The target was the Hpt sensor hybrid histidine kinase from Bacteroidota, or possibly one domain of it.

Target sequence: MEIFSIDNIASTTDRWEDKVILIVEDVESNYLFLAATLRRSGASLVWARQGEEAIEMIKSGRKFDLVLMDVQLAGMDGYEVTSKIKELRPDLPIVAQTAYAMLGEKEKSYNAGCDDYLAKPIRPSLLIQTISKYL

Starting minibinder sequence: SAERIFIAFLDAFESPNLKQNYKETRRLLLRELAKAKAAGDEKAVAKTKMNLAQAKQLYEYYRDN

Predicted starting complex, target first:
Amino acid sequence: MEIFSIDNIASTTDRWEDKVILIVEDVESNYLFLAATLRRSGASLVWARQGEEAIEMIKSGRKFDLVLMDVQLAGMDGYEVTSKIKELRPDLPIVAQTAYAMLGEKEKSYNAGCDDYLAKPIRPSLLIQTISKYL
Amino acid sequence: SAERIFIAFLDAFESPNLKQNYKETRRLLLRELAKAKAAGDEKAVAKTKMNLAQAKQLYEYYRDN
Repeated sequence: MEIFSIDNIASTTDRWEDKVILIVEDVESNYLFLAATLRRSGASLVWARQGEEAIEMIKSGRKFDLVLMDVQLAGMDGYEVTSKIKELRPDLPIVAQTAYAMLGEKEKSYNAGCDDYLAKPIRPSLLIQTISKYL
Repeated sequence: SAERIFIAFLDAFESPNLKQNYKETRRLLLRELAKAKAAGDEKAVAKTKMNLAQAKQLYEYYRDN
């Protein structure tokens, strides 16, 4: 039996049962899209609606294995949030969600300390592929 | 609104009727896009286009995986 297709499906289901992903996103539908994409992964998802909230969660000592950071947050600059999280947890992977808008968004993400980036609109397969490098 | 339509799709997207749910969601979102364009509501146009793209990407991902 050809099992490589079945293995691909099985390998994505519950693969991250022990992982906790912090999603920093101020728009509910954007959060729910990410949650729907990650539904079968087994990962625990924690939602921070504001940069300040995300920083407080990091300071609290809660376990996080990866951060999905929307750099276009209302209020606090998402790159500034990234820098503060990296000061507190240098080894915590941060994947930025960026707009397509301007040249230099990739460089700004890396300069703030992001480990990787995804351009909006997020493609589900690319999201899974990208974060799997850090989980 | 466009966001409410998209959230409803997200709540039901893995149901046995994913293709039909996506088709209905796309139809409703396209109607909202036309309304937003007619109103000159630039923010609503951008939001609805994003919701359309997200619904399509999620549908295609689960269709193909």

Nothing was measured experimentally; all structures and effects on binding were computed predictions.

In the first round, the predicted consequence of p.Glu14Met/p.Gln54Met was roughly preserved binding, and the starting design remained the incumbent. In a binder loop, Met14 still touched target Arg39 but gave up the salt bridges to Arg39 and Arg40. On helix 3, Met54 stayed against target Phe33 but lost the hydrogen bond to Asn30. The retained packing may have mattered more than these polar links.

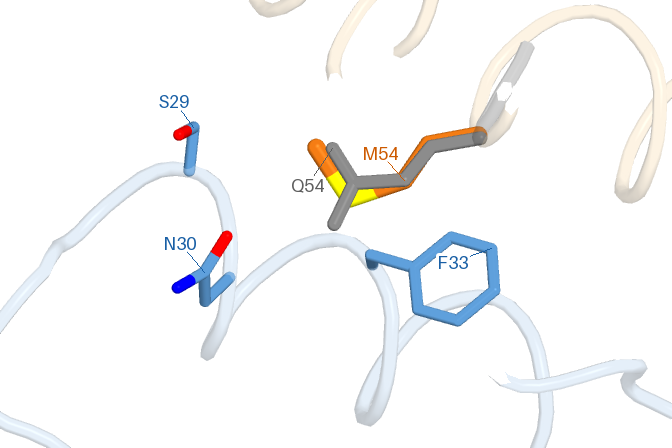
Binder p.Gln54Met is shown with the old side chain in gray, the new one in orange, and target Ser29, Asn30 and Phe33 in blue. Here and below, any dashes link polar atoms that lie close in one sampled model; the description keeps to bonds found in a majority of the models.

In the modelled complex, the p.Gln57Gly variant bound far more favorably than the incumbent and replaced it. On helix 3, Gln57 had rested against target Arg123 and Pro124, whereas glycine only grazed Pro124. Binder Leu58 now reached target Pro124, and binder Tyr61 reached target Ile128, although binder Phe6 and Glu14 lost some packing. The polar glutamine may have suited this patch poorly, keeping its neighbors from settling onto nonpolar surface.

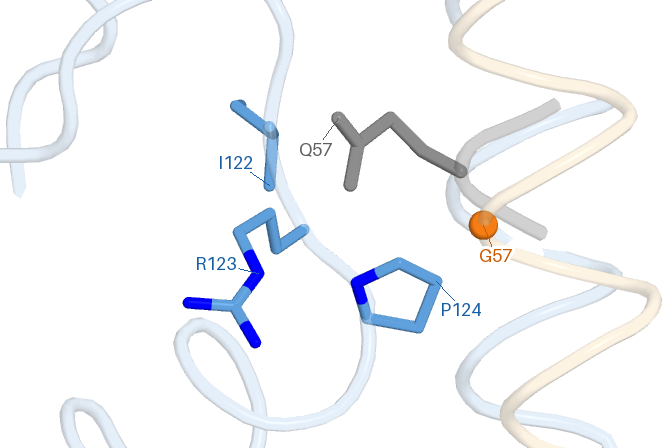
Binder p.Gln57Gly is shown beside target Ile122, Arg123 and Pro124.

With p.Leu10Ala engineered into helix 1, the binder was predicted to be an essentially unchanged partner, and the mutation was not kept. Leucine's contact with target Leu32 gave way to a backbone hydrogen bond to target Arg39. Binder Phe6, Ile7 and Phe13 gained contacts while Leu58 and Tyr61 lost their recent additions, changes that perhaps cancelled out.

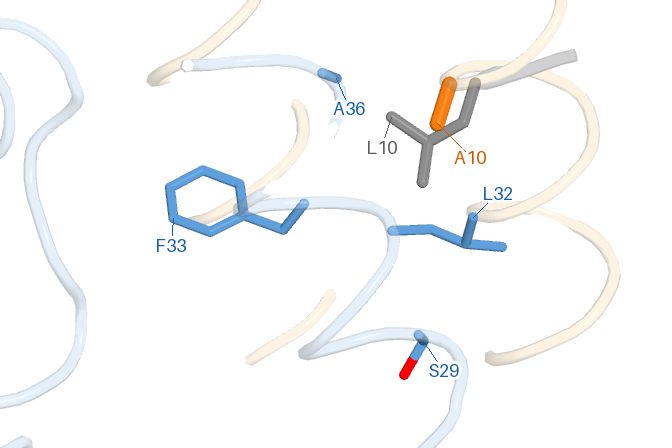
Binder p.Leu10Ala appears with target Ser29, Leu32, Phe33 and Ala36.

For the binder carrying p.Glu14Asp, the computed association was on par with that of the incumbent, which stayed. The shorter acid still formed salt bridges with target Arg39 and Arg40, presumably because long, flexible arginines could accommodate either reach.

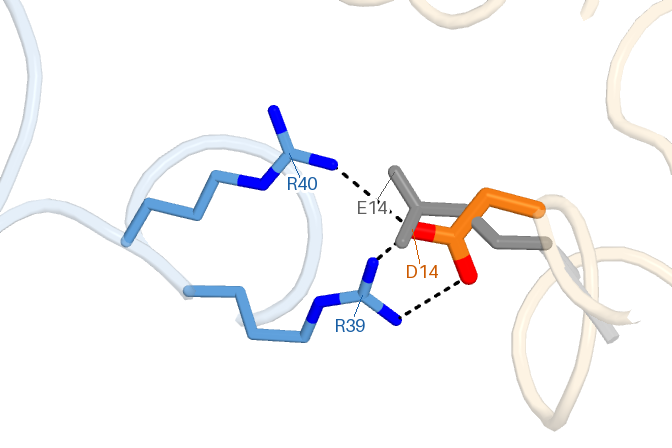
Binder p.Glu14Asp is drawn with target Arg39 and Arg40.

There was reason to expect that p.Leu58Phe made binding much weaker, and it was discarded. From helix 3, Leu58 had touched target Phe33, Ala36, Thr37 and Pro124; phenylalanine kept only Phe33 and Ala36. The rigid ring probably fitted this largely hydrophobic site less closely than the branched leucine.

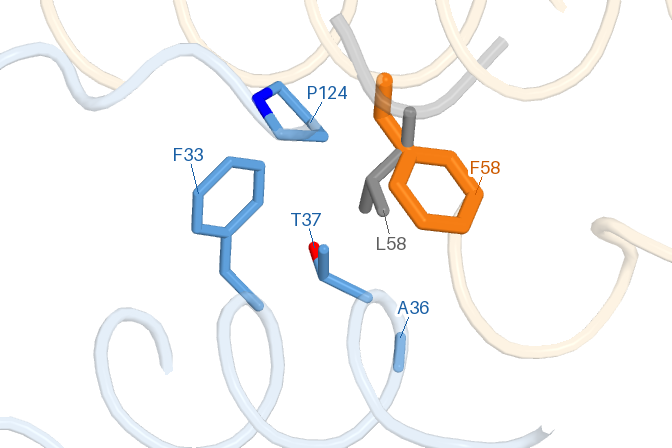
Binder p.Leu58Phe is shown among target Phe33, Ala36, Thr37 and Pro124.

The predicted consequence of p.Tyr61Thr, further along helix 3, was greatly weakened binding, so tyrosine was retained. Tyr61 had hydrogen-bonded to target Thr12 and covered target Pro124, Ser125 and Ile128, whereas threonine reached only Pro124. The binder also shifted, and its Tyr62 lost a hydrogen bond to the backbone of target Ala36. Threonine apparently could not replace the broad surface of the ring.

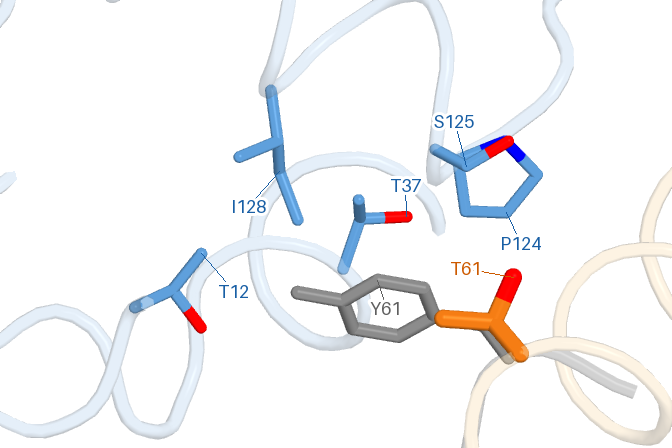
Binder p.Tyr61Thr appears with target Thr12, Pro124, Ser125 and Ile128.

In the next round, the p.Glu3Gln/p.Met50Tyr variant was modelled to bind less favorably than the incumbent and was set aside. On helix 1, Gln3 preserved the hydrogen bond and packing with target Ser29. On helix 3, Tyr50 kept methionine's contact with target Pro121 and added Lys120. These contacts did not explain the decline, and neither mutation was tested alone.

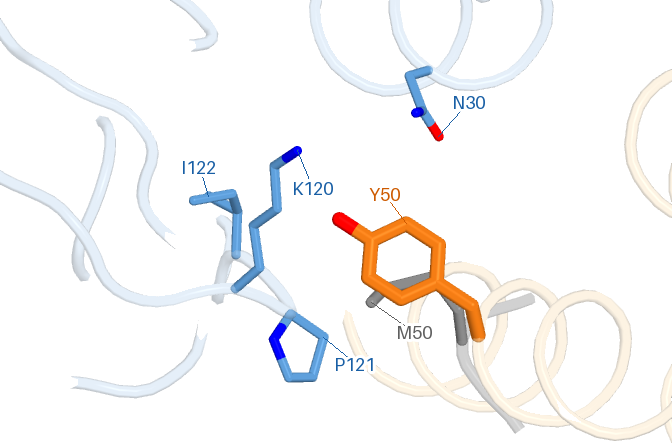
Binder p.Met50Tyr is drawn with target Asn30, Lys120, Pro121 and Ile122.

Once p.Tyr62Phe was introduced into helix 3, the target was expected to find the binder about as tight a partner, and the incumbent stood. Without the hydroxyl, the hydrogen bonds to the backbone of target Ala36 and Thr37 disappeared, and the ring lay against target Thr37 and Arg39 instead of Arg40. The new packing may have offset the lost bonds.

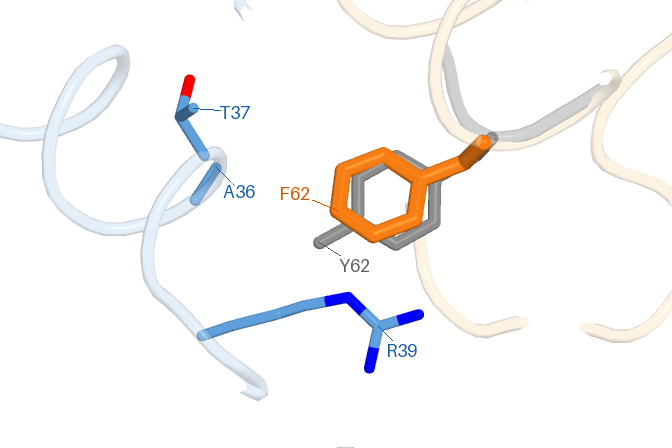
Binder p.Tyr62Phe is shown with target Ala36, Thr37 and Arg39, the old binder superimposed on the new pose.

For the binder carrying p.Ile7Tyr/p.Tyr61Leu, predicted association was strongly disfavored relative to the incumbent, and both mutations were dropped. On helix 1, Tyr7 touched target Ser29 and Leu32 as isoleucine had. Leu61 still met target Pro124, Ser125 and Ile128 but lacked the hydrogen bond to target Thr12, and binder Glu14 lost its salt bridge to target Arg40. Removal of the ring at position 61 was a plausible cause, though this pair could not establish it.

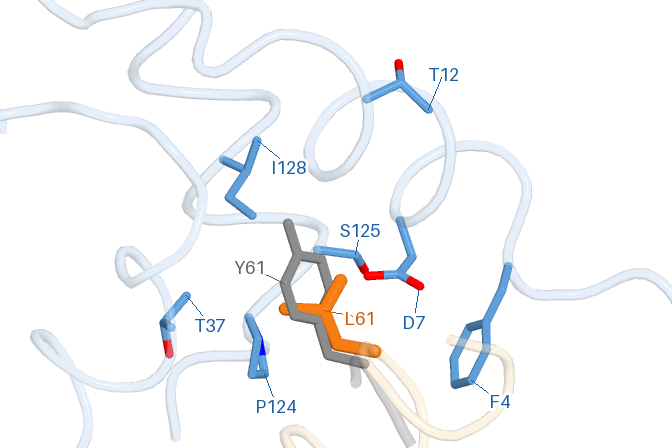
Binder p.Tyr61Leu appears beside target Thr12, Thr37, Pro124, Ser125 and Ile128.

The calculations gave reason to expect that p.Phe13Val made binding stronger, and this variant became the incumbent. In the binder's loop, Phe13 had leaned on target Arg39, which valine scarcely reached. Meanwhile, binder Phe6 gained contact with target Ser29, and binder Leu10 with target Phe33 and Ala36. A smaller loop residue may have let helix 1 seat more closely.

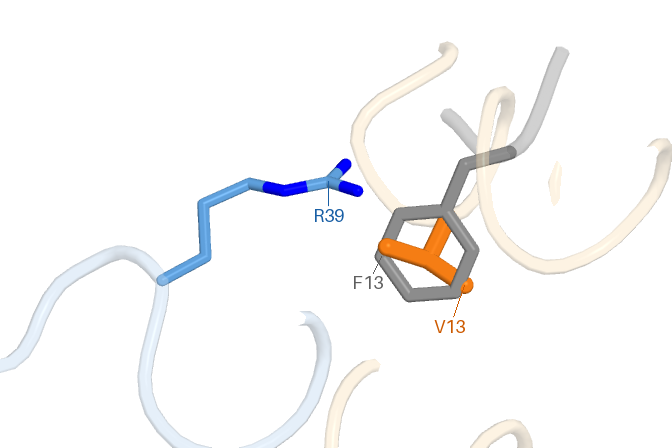
Binder p.Phe13Val is drawn next to target Arg39.

The computed consequence of p.Lys19Glu was preserved binding, and it was not carried forward. Neither residue at this helix 2 position made lasting contact with the target, which probably explained the indifference to charge reversal.

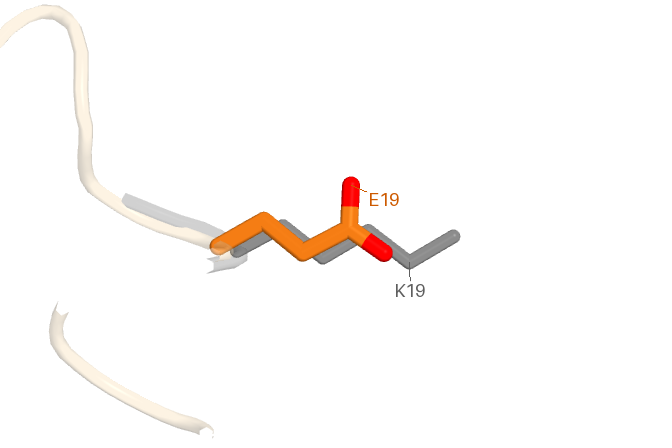
Binder p.Lys19Glu is shown with no target residue near enough to draw.

In the modelled complex, the p.Leu10Ala/p.Asp11Gln variant bound more favorably than the incumbent and succeeded it. Ala10 shed leucine's contacts with target Leu32, Phe33 and Ala36 but kept the backbone hydrogen bond to target Arg39. Next to it on helix 1, Gln11 brushed target Leu32 and Arg39, where aspartate had brushed only Arg39. The contacts offered no clear reason for the gain. Alanine alone had been neutral, but in an earlier background, so glutamine could not be given sole credit.

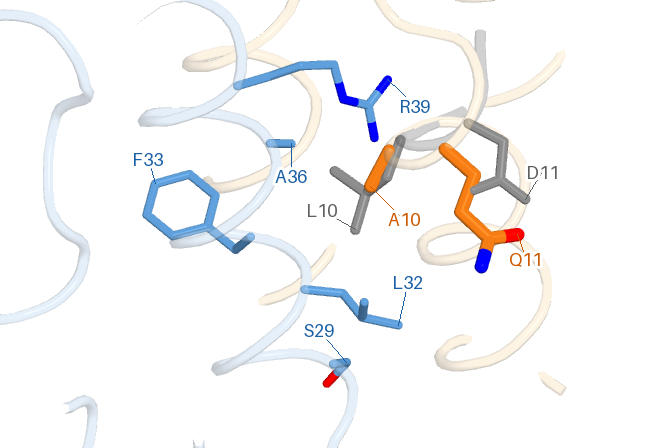
Binder p.Leu10Ala/p.Asp11Gln appears with target Leu32, Phe33, Ala36 and Arg39.

With p.Ile7Tyr/p.Gln11Glu built in, the binder was predicted to be neither a tighter nor a looser partner, leaving the incumbent in place. Tyr7 retained isoleucine's contacts with target Glu28, Ser29 and Leu32 and added a hydrogen bond to Glu28, while binder Glu11 formed a backbone hydrogen bond with target Arg39. Such bonds may have done little more than replace bonds to water. The apparent tolerance of Tyr7 also pointed to Leu61 as the earlier liability.

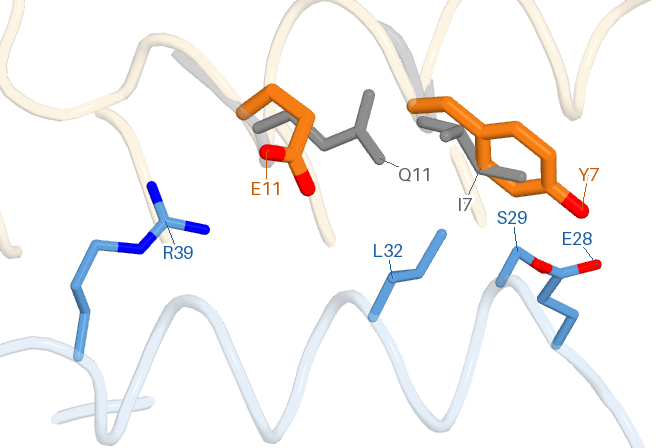
Binder p.Ile7Tyr/p.Gln11Glu is drawn with target Glu28, Ser29, Leu32 and Arg39.

For the binder carrying p.Glu14Gln/p.Tyr61Phe, the computed association roughly matched that of the incumbent, which was kept. Gln14 stayed against target Arg39 without the salt bridge to Arg40, and Phe61 covered target Pro124, Ser125 and Ile128 as tyrosine had. Set beside the threonine and leucine variants, this suggested that position 61 depended on its aromatic ring more than its hydroxyl.

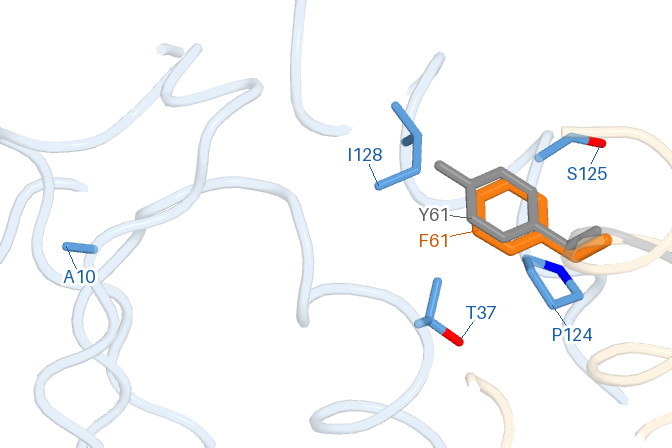
Binder p.Tyr61Phe is shown near target Thr37, Pro124, Ser125 and Ile128.

The mutation p.Asn65Trp was expected to make binding neither stronger nor weaker and was not adopted. At the binder's C-terminus, a backbone hydrogen bond to target Arg40 was exchanged for packing against target Ile9, Thr12 and Arg40. Chain ends are often mobile, which may have limited the value of the added surface.

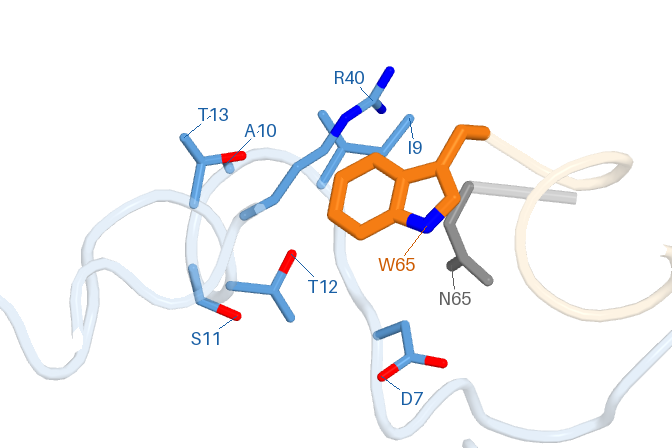
Binder p.Asn65Trp appears with target Ile9, Thr12 and Arg40.

The predicted consequence of p.Gln11Asp/p.Gly57Phe was largely preserved binding, and the incumbent remained. Binder Asp11 made a backbone hydrogen bond to target Arg39. Where glycine had hardly touched the target, Phe57 spread over its Pro121, Ile122, Arg123 and Pro124, but binder Leu58 and Tyr61 lost contact with target Thr37 and Ser125, respectively. Since a large ring was tolerated in this pair, bulk alone seemed unlikely to have been the drawback of Gln57.

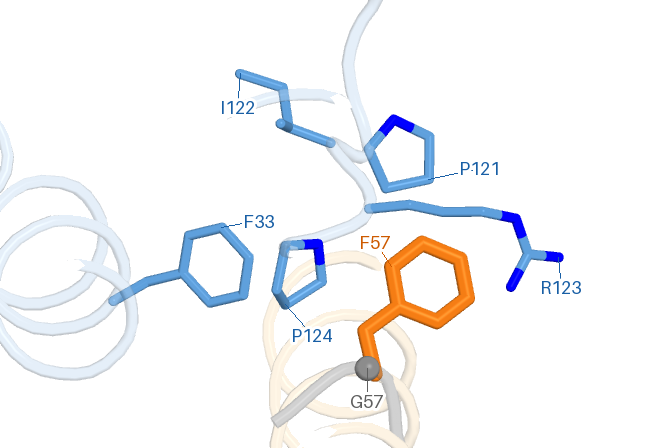
Binder p.Gly57Phe is drawn with target Pro121, Ile122, Arg123 and Pro124.

The best design overall carried p.Leu10Ala/p.Asp11Gln/p.Phe13Val/p.Gln57Gly. It ranked far above the start in predicted binding, and its interface was modelled with confidence.

Its sequence was: SAERIFIAFAQAVESPNLKQNYKETRRLLLRELAKAKAAGDEKAVAKTKMNLAQAKGLYEYYRDN

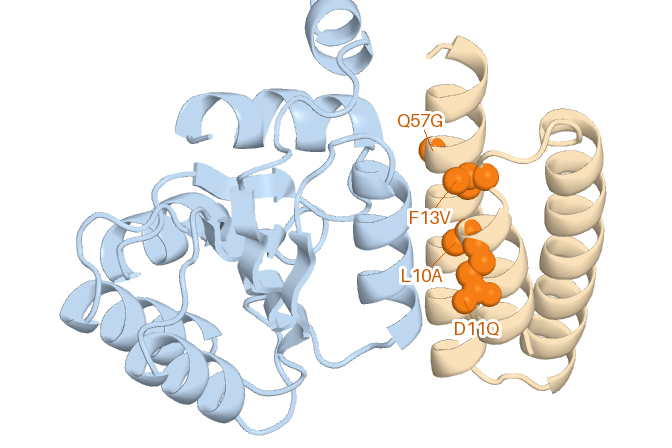
The whole final complex is shown with the target in pale blue, the binder in pale orange, and side chains differing from the start as orange spheres.

Taken together, the predictions favored a binder anchored by helix 3, with leucine at position 58 against target Phe33, Ala36 and Thr37, and an aromatic residue at 61 over target Pro124, Ser125 and Ile128. At binder position 57, they strongly preferred glycine to glutamine and tolerated phenylalanine. Binder Met50 and Ala53 covered target Pro121, while from helix 1, Glu3, Phe6 and Ile7 met the target's Glu28 to Phe33 stretch. Near target Arg39, the predictions favored valine over phenylalanine at binder position 13, along with the pairing of Ala10 and Gln11.

The salt bridges of binder position 14 and the side-chain hydrogen bonds of 54 and 62 appeared dispensable, and added contacts at 7 and 65 brought no evident benefit. The changes to avoid, by these predictions, were phenylalanine at 58, the combination of Gln3 with Tyr50, and loss of the aromatic ring at 61.